The target is an RNA polymerase sigma-70 region 4 domain-containing protein from Chloroflexota.

Target sequence: MSAEAIIHQCECEVCKAGLEAEIVKSHQRINLFLSRLNEPQRRWYAATLSEEGDSPSDCQLALITGLDEKTIRRGKAEMQDQLSFLPADRQRREGGGRLRAEKKTRS

Starting minibinder sequence: SPERNREISKGLIEALAQVTEDEEIKEKLREAAELDSAEEQLEELKEIAEDAPEDEKPLIKFVIKMVEKIMKKS

In silico complex, binder last:
């Protein structure tokens, strides 16, 4: 195995046992696609997998993708933050930052 | 920004094309990557997913979901 293209082999119980061909193929294609992504994209893709209707746990995603659970949690946080279209957060806060207060302090 | 959304979407579609085995689908993905906006790219991806072999559909659908999430951020 060289350093050029390492495609993670899914370590979940189904793939190790080889019992469900469709699941094995699905996880293989996930890892093939991951091999073409850069590091942030891999985190984001794994986070998207967790949003399916029967989401795998972080531990299960780590077995499938080879990403650390910390990396998966980071991707989830990044996608949740990027995907939030909540109004300036709960209506109780002023929109925008506090930049005017800071500028006022300087001047 | 719309331009950032398009560039991110383009990168994802190009990665998808690289791993797609069906040559007709691969070519459609490459053409979709060059569309002028993430919205146009998303609509073409949905059409491509309908035509794709069953074993290719899930990956295309994940890319669709990623693009939709990126666009909602804008």
């Amino acid at each position: 195995m060289s350093a050029e293209a390492i495609i993670h082999q899914c370590e979940c119980e189904v793939c190790k046992a080889g019992l469900e061909a469709e699941i094995v193929k699905s996880h293989q294609r996930i890892n093939l696609f991951l091999s073409r992504l850069n590091e942030p994209q891999r985190r984001w893709y794994a986070a998207t997998l967790s949003e399916e209707g029967d989401s795998p746990s972080d531990c299960q995603l780590a077995l499938i993708t080879g990403l650390d659970e910390k990396t998966i949690r980071r991707g989830k946080a990044e996608m949740q933050d990027q995907l939030s279209f909540l109004p300036a957060d709960r209506q109780r806060r002023e929109g925008g930052g506090r930049l005017r207060a800071e500028k006022k302090t300087r001047s | 920004s719309p331009e950032r959304n398009r560039e991110i979407s383009k990168g994802l579609i190009e990665a998808l094309a690289q791993v797609t085995e069906d040559e007709e689908i691969k070519e459609k993905l490459r053409e979709a990557a060059e569309l002028d906006s993430a919205e146009e790219q998303l609509e073409e991806l949905k059409e491509i997913a309908e035509d794709a072999p069953e074993d290719e559909k899930p990956l295309i659908k994940f890319v669709i979901k990623m693009v939709e999430k990126i666009m909602k951020k804008s």

All structures and effects described here are computed predictions, and none has been verified by measurement.

For binding to the target, A15Y is predicted to be harmful. Ala15, in the binder's first helix, rests against target Phe33 and Arg36, whereas the tyrosine variant cannot be placed reliably. The ring probably needs more room than this arrangement allows. The starting design remains the incumbent.

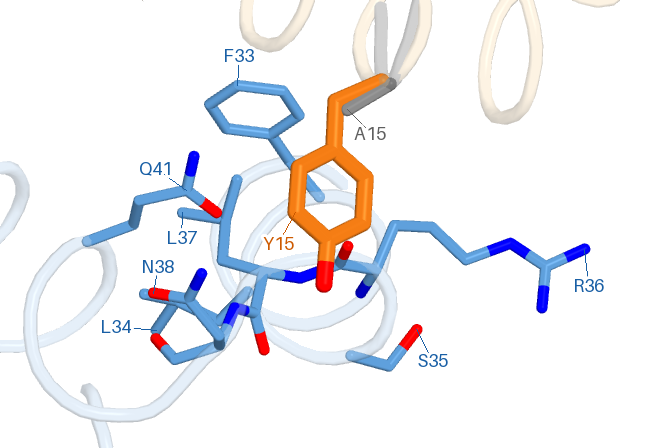
A15Y is laid onto the earlier pose near target Phe33 and Arg36, with the old side chain gray, the new one orange and target residues blue. These views use one predicted model apiece and draw its polar contacts as dashes; the description keeps to bonds found in a majority of the models.

If K69L were made, binding would probably be improved. In the binder's fourth helix, Lys69 lies against target Met79 and Leu83, while Leu69 meets target Gln82 and Leu86. This largely nonpolar patch plausibly prefers an uncharged side chain. Binder Leu16 and Met66 also gain packing with target Phe33 and Met79, respectively, and binder Asp55 forms a salt bridge to target Arg29. The edit is kept.

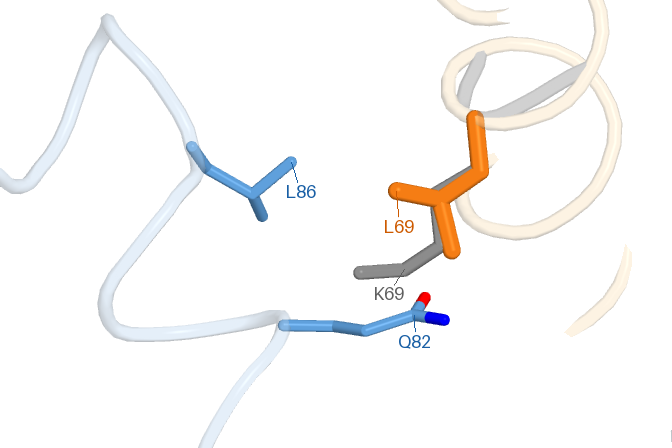
K69L is shown beside target Gln82 and Leu86, with the old binder laid onto the new pose.

The binder with A15I/L16Y/V19A/L69M is predicted to underperform the incumbent by a wide margin. Binder Ala15, Leu16 and Val19 all surround target Phe33, away from binder Leu69, and the variant has no dependable pose. Reshaping that cluster may spoil the fit around the ring, though no single edit can be blamed.

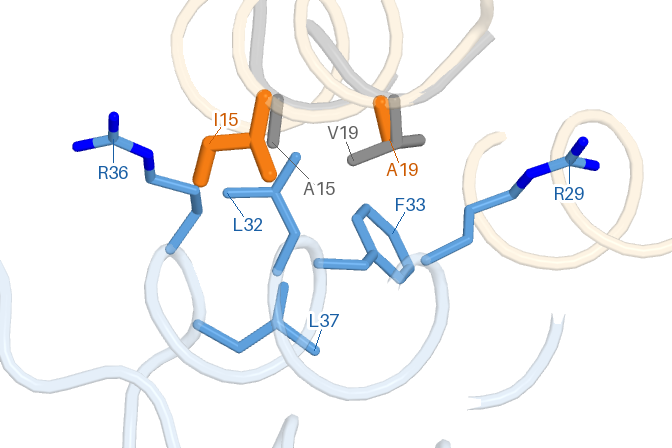
V19A and A15I are laid onto the earlier pose near target Leu32, Phe33 and Arg36.

Introducing A15Y/E21Q/F62V/K73I is expected to lower binding sharply. In the incumbent, Phe62 nestles among target Phe33, Trp44, Tyr45 and Thr48, binder Glu21 pairs with target Arg29, and binder Lys73 grazes target Gln82. The variant's placement is uncertain, but losing an aromatic ring and an acidic partner could compound the already unfavorable A15Y.

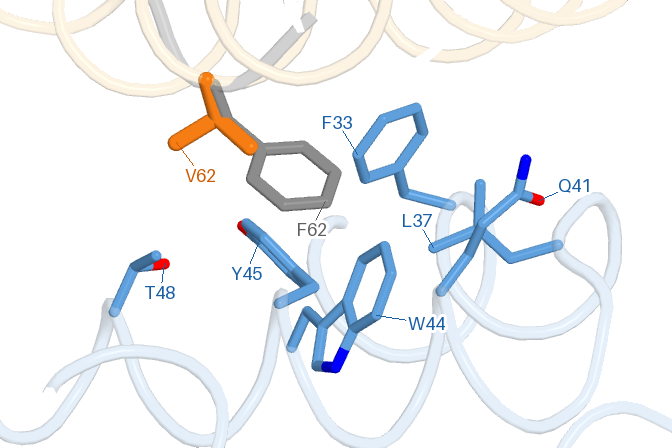
F62V is laid onto the earlier pose among target Phe33, Trp44, Tyr45 and Thr48.

The Q18R/S74Y mutant is predicted to bind far less avidly than the incumbent. Binder Gln18 hydrogen-bonds to target Arg36, while the binder's terminal Ser74 has no stable partner. No trustworthy pose emerges after the edits. Repulsion between the new arginine and target Arg36 is plausible, but its effect cannot be separated from the tyrosine's.

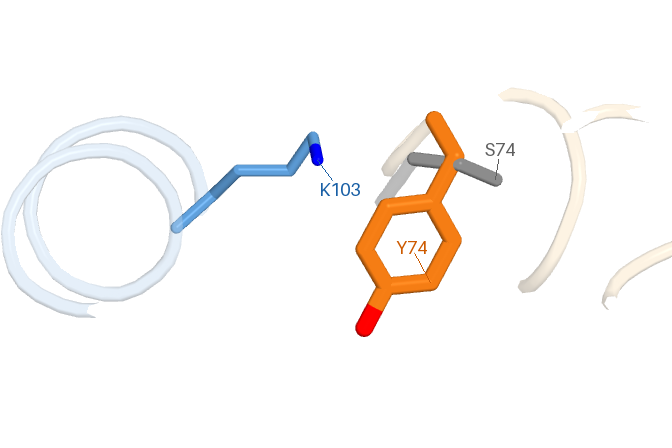
S74Y is laid onto the earlier pose near target Lys103.

For modelled binding, L59M/K73N is beneficial. Met59, in the binder's fourth helix, meets target Arg29, Phe33 and Tyr45 just as leucine does, perhaps with a more adaptable fit. Binder Asn73, like the lysine it replaces, only skims the target around Gln82, and binder Asp55 loses its salt bridge to target Arg29. The contacts do not clearly explain the gain. Both edits join the incumbent.

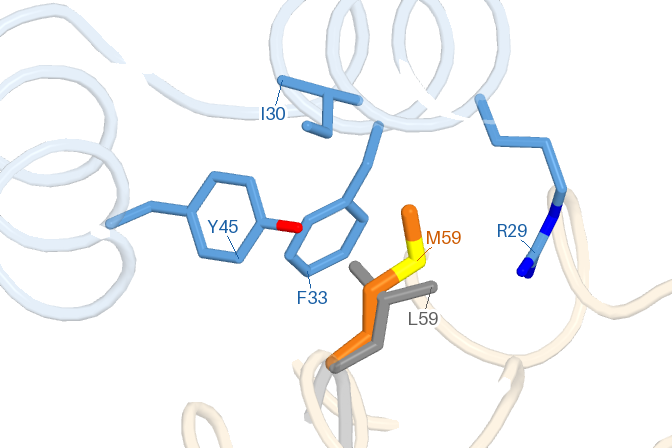
L59M is shown with target Arg29, Phe33 and Tyr45, with the old binder laid onto the new pose.

With L12M/Q18E/E56D/K65R, predicted binding would be improved. Glancing contacts become firmer: binder Met12 settles against target Gln41, and binder Glu18 and Asp56 form salt bridges to target Arg36 and Arg29, respectively. Binder Arg65 retains lysine's packing with target Met79 and adds a salt bridge to target Glu51. Better charge pairing around the nonpolar center is a likely reason, although no edit is tested alone. All four are carried forward.

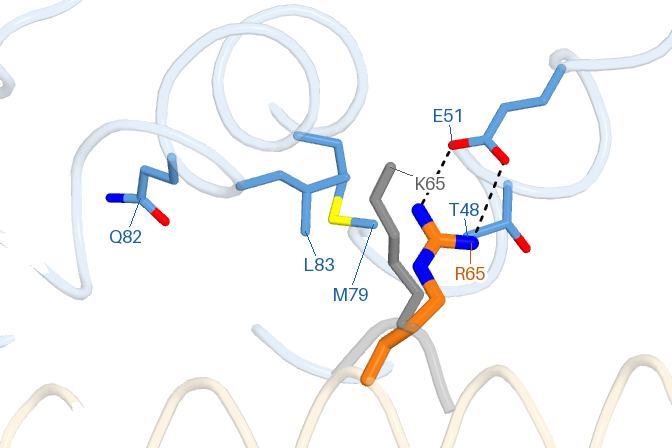
K65R is shown beside target Glu51 and Met79.

The binder with A15G/L69I underperforms the incumbent in the predictions. Without alanine's methyl group, binder Gly15 scarcely reaches target Phe33 and Arg36, and the side chain at binder position 69 moves from target Leu83 to Gln82. Either loss of nonpolar packing could matter, as could glycine's tendency to loosen a helix.

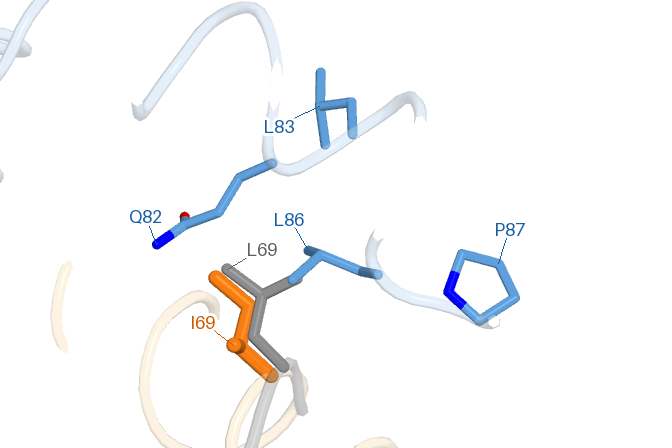
L69I is shown near target Gln82, Leu83 and Leu86.

Introducing L16V/V19L/E21A/M59N is predicted to lower binding greatly. Binder Val16 still meets target Phe33, and binder position 21 stays unengaged. Binder Leu19 reaches target Arg36 but loses the backbone hydrogen bond to target Arg29, while binder Ala15 and Glu18 lose their packing, suggesting crowding. Binder Asn59 gives up contact with target Arg29 and brings a polar group into aromatic surroundings. New hydrogen bonds, from Asn59 to target Tyr45 and from binder Lys72 to target Gln82, apparently do not compensate.

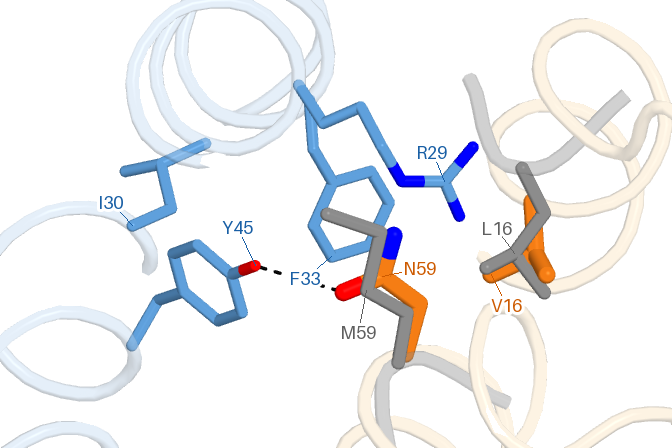
M59N and L16V are shown with target Arg29, Phe33 and Tyr45.

The V19K mutant is expected to bind much less avidly than the incumbent. Binder Val19 covers target Leu32 and Phe33 and makes a backbone hydrogen bond to target Arg29; with lysine, no convincing pose is found. A long, positive side chain probably suits neither the nonpolar patch nor the arginines flanking it.

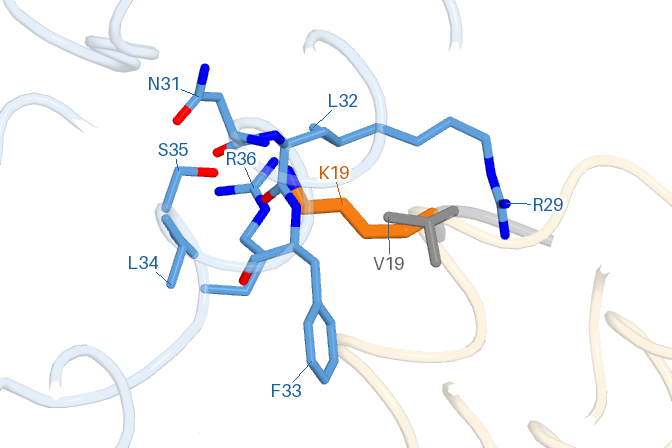
V19K is laid onto the earlier pose near target Arg29, Leu32, Phe33 and Arg36.

For computed binding, E18Q/D55S/D56N/N73Q is harmful. Binder Gln18 stays against target Arg36, but with a hydrogen bond in place of the salt bridge, and binder Asn56 lets go of target Arg29. Binder positions 55 and 73 make only faint contact before and after. This supports, without isolating, a role for the acids facing the target's arginines.

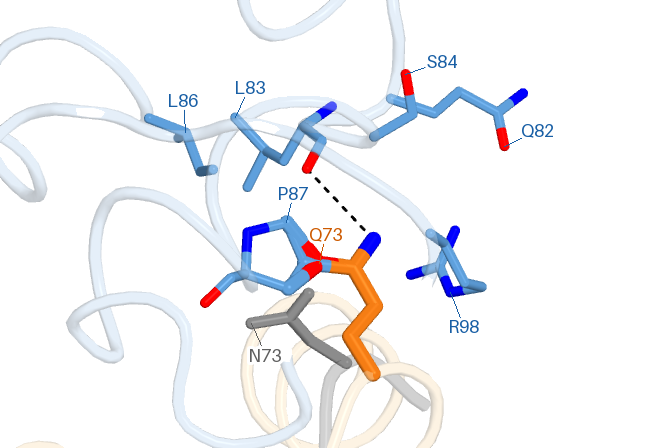
N73Q is shown near target Leu86 and Pro87, with the old binder laid onto the new pose.

If E21Y/N73Y were made, binding would be expected to suffer. Both binder positions go from little or no contact to real packing, Tyr21 with target Arg29 and Tyr73 with target Leu83, Ser84 and Leu86. However, binder Leu16 comes away from target Phe33, so added contact at the edges may cost some fit at the center.

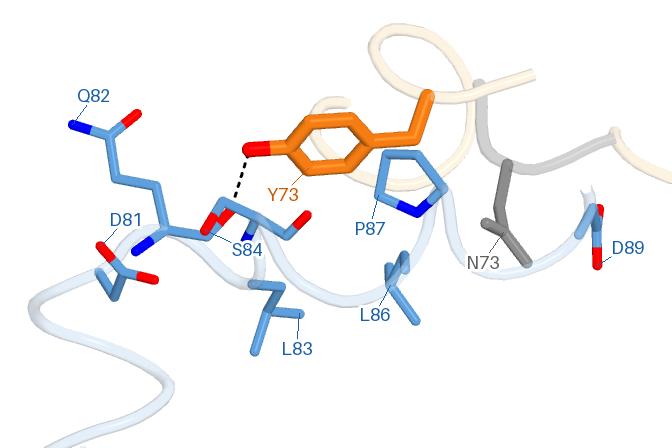
N73Y is shown beside target Leu83, Ser84 and Leu86.

The binder with R4H roughly matches the incumbent in predicted binding. Neither arginine nor histidine engages the target steadily from this early position in the first helix, which probably explains the indifference. The incumbent keeps Arg4.

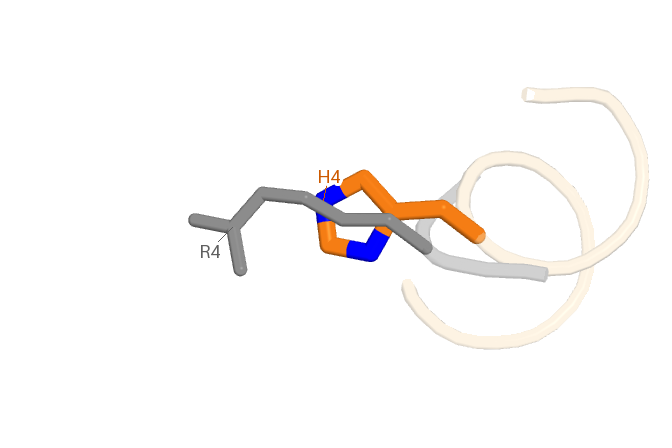
R4H is shown with no target residue close enough to draw.

Introducing V19T/E21D/M59I/N73T is expected to lower binding. Binder Thr19 and Ile59 retain their predecessors' partners, binder Asp21 gains a salt bridge to target Lys25, and binder position 73 loses its faint contact. Again binder Leu16 parts from target Phe33. A more polar residue at 19 or a branched one at 59 may disturb the fit around that ring.

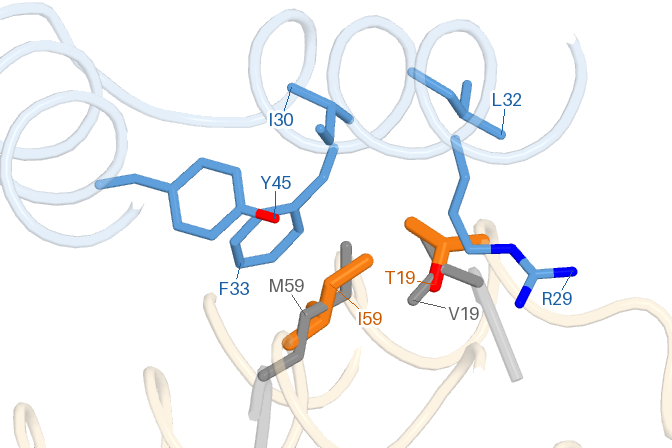
M59I and V19T are shown with target Arg29, Leu32, Phe33 and Tyr45.

The E18V/V19H/E21D/D55T mutant is predicted to bind far less avidly than the incumbent. Binder Val18 touches target Arg36 but cannot form the salt bridge. Binder His19 spreads onto that arginine and loses the backbone hydrogen bond to target Arg29, while binder Met12 and Ala15 lose packing with target Gln41 and Arg36, respectively. Binder Asp21 pairs with target Arg29 and binder position 55 remains marginal, but the losses along the first helix seem to dominate.

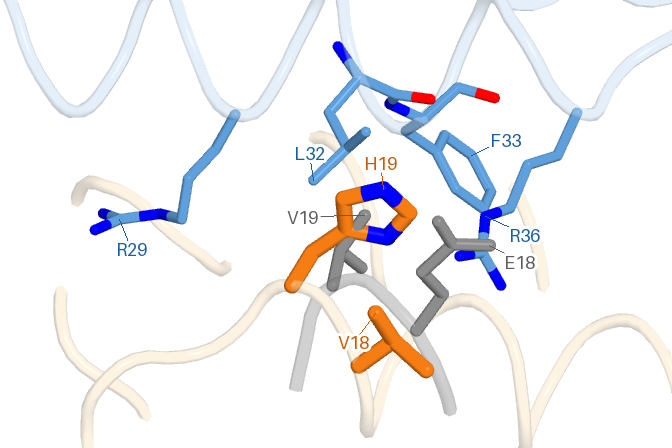
V19H and E18V are shown with target Arg29, Leu32, Phe33 and Arg36.

For binding to the target, F62Y is predicted to be harmful. Binder Tyr62 keeps phenylalanine's contacts with target Tyr45 and Thr48 but loses those with target Phe33 and Trp44. The added hydroxyl is probably hard to bury in this aromatic pocket and displaces the ring.

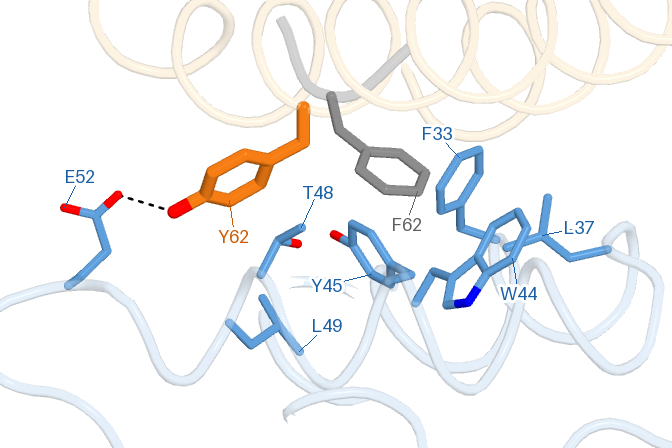
F62Y is shown among target Phe33, Trp44, Tyr45 and Thr48.

With A15Y/E18F/V19F/L69F, modelled binding would be severely compromised. Binder Tyr15 and Phe19 both find room against target Phe33, the tyrosine hydrogen-bonding to its backbone, but the pose shifts. Binder Phe18 abandons target Arg36, binder Phe69 trades target Leu83 for Gln82, and binder Met12 and Leu16 lose their packing. The bulky rings appear to unseat the binder, despite new contacts from its Glu21 and Pro58 to target Arg29 and Leu49.

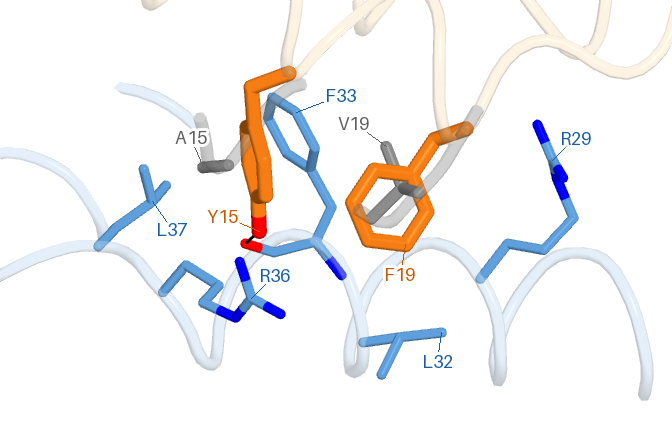
V19F and A15Y are shown near target Leu32, Phe33 and Arg36.

The best design overall carries L12M/Q18E/E56D/L59M/K65R/K69L/K73N. It is predicted to bind far better than the starting design, with a confidently modelled interface.

Final sequence: SPERNREISKGMIEALAEVTEDEEIKEKLREAAELDSAEEQLEELKEIAEDAPEDDKPMIKFVIRMVELIMKNS

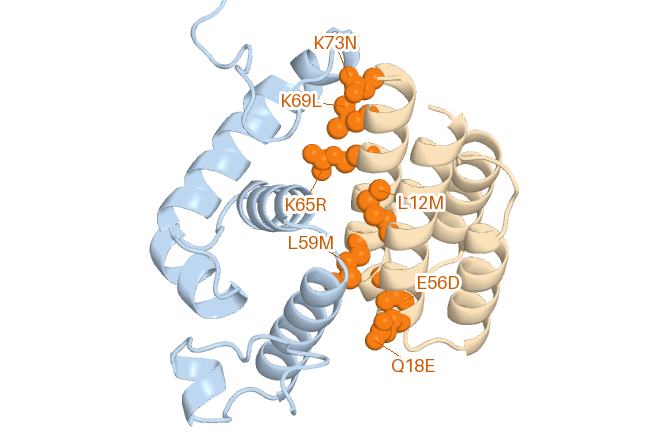
The whole final complex shows the target in pale blue and the binder in pale orange, with side chains that differ from the start as orange spheres.

The predictions favor a binder whose first and fourth helices enclose target Phe33 with closely fitting nonpolar side chains: small Ala15, aliphatic Leu16, compact Val19, flexible Met59 and aromatic Phe62, which also reaches target Trp44 and Tyr45. Binder Met66 and Leu69 extend this surface toward target Met79 and Leu83, and leucine in place of lysine at 69 is the only gain traced to a single edit. Around this core, the predictions favor complementary charges, with binder Glu18, Asp56 and Arg65 facing target Arg36, Arg29 and Glu51, along with binder Met12 against target Gln41, though that evidence comes from combined edits.

On the binder, the clearest things to avoid are tyrosine at 15 or 62 and lysine at 19. Combined edits also argue against other replacements of Ala15 and Val19 and against removing the acids at 18 and 56. Extra contacts at the rim, as from positions 21 and 73, bring no predicted gain when packing around target Phe33 is lost with them.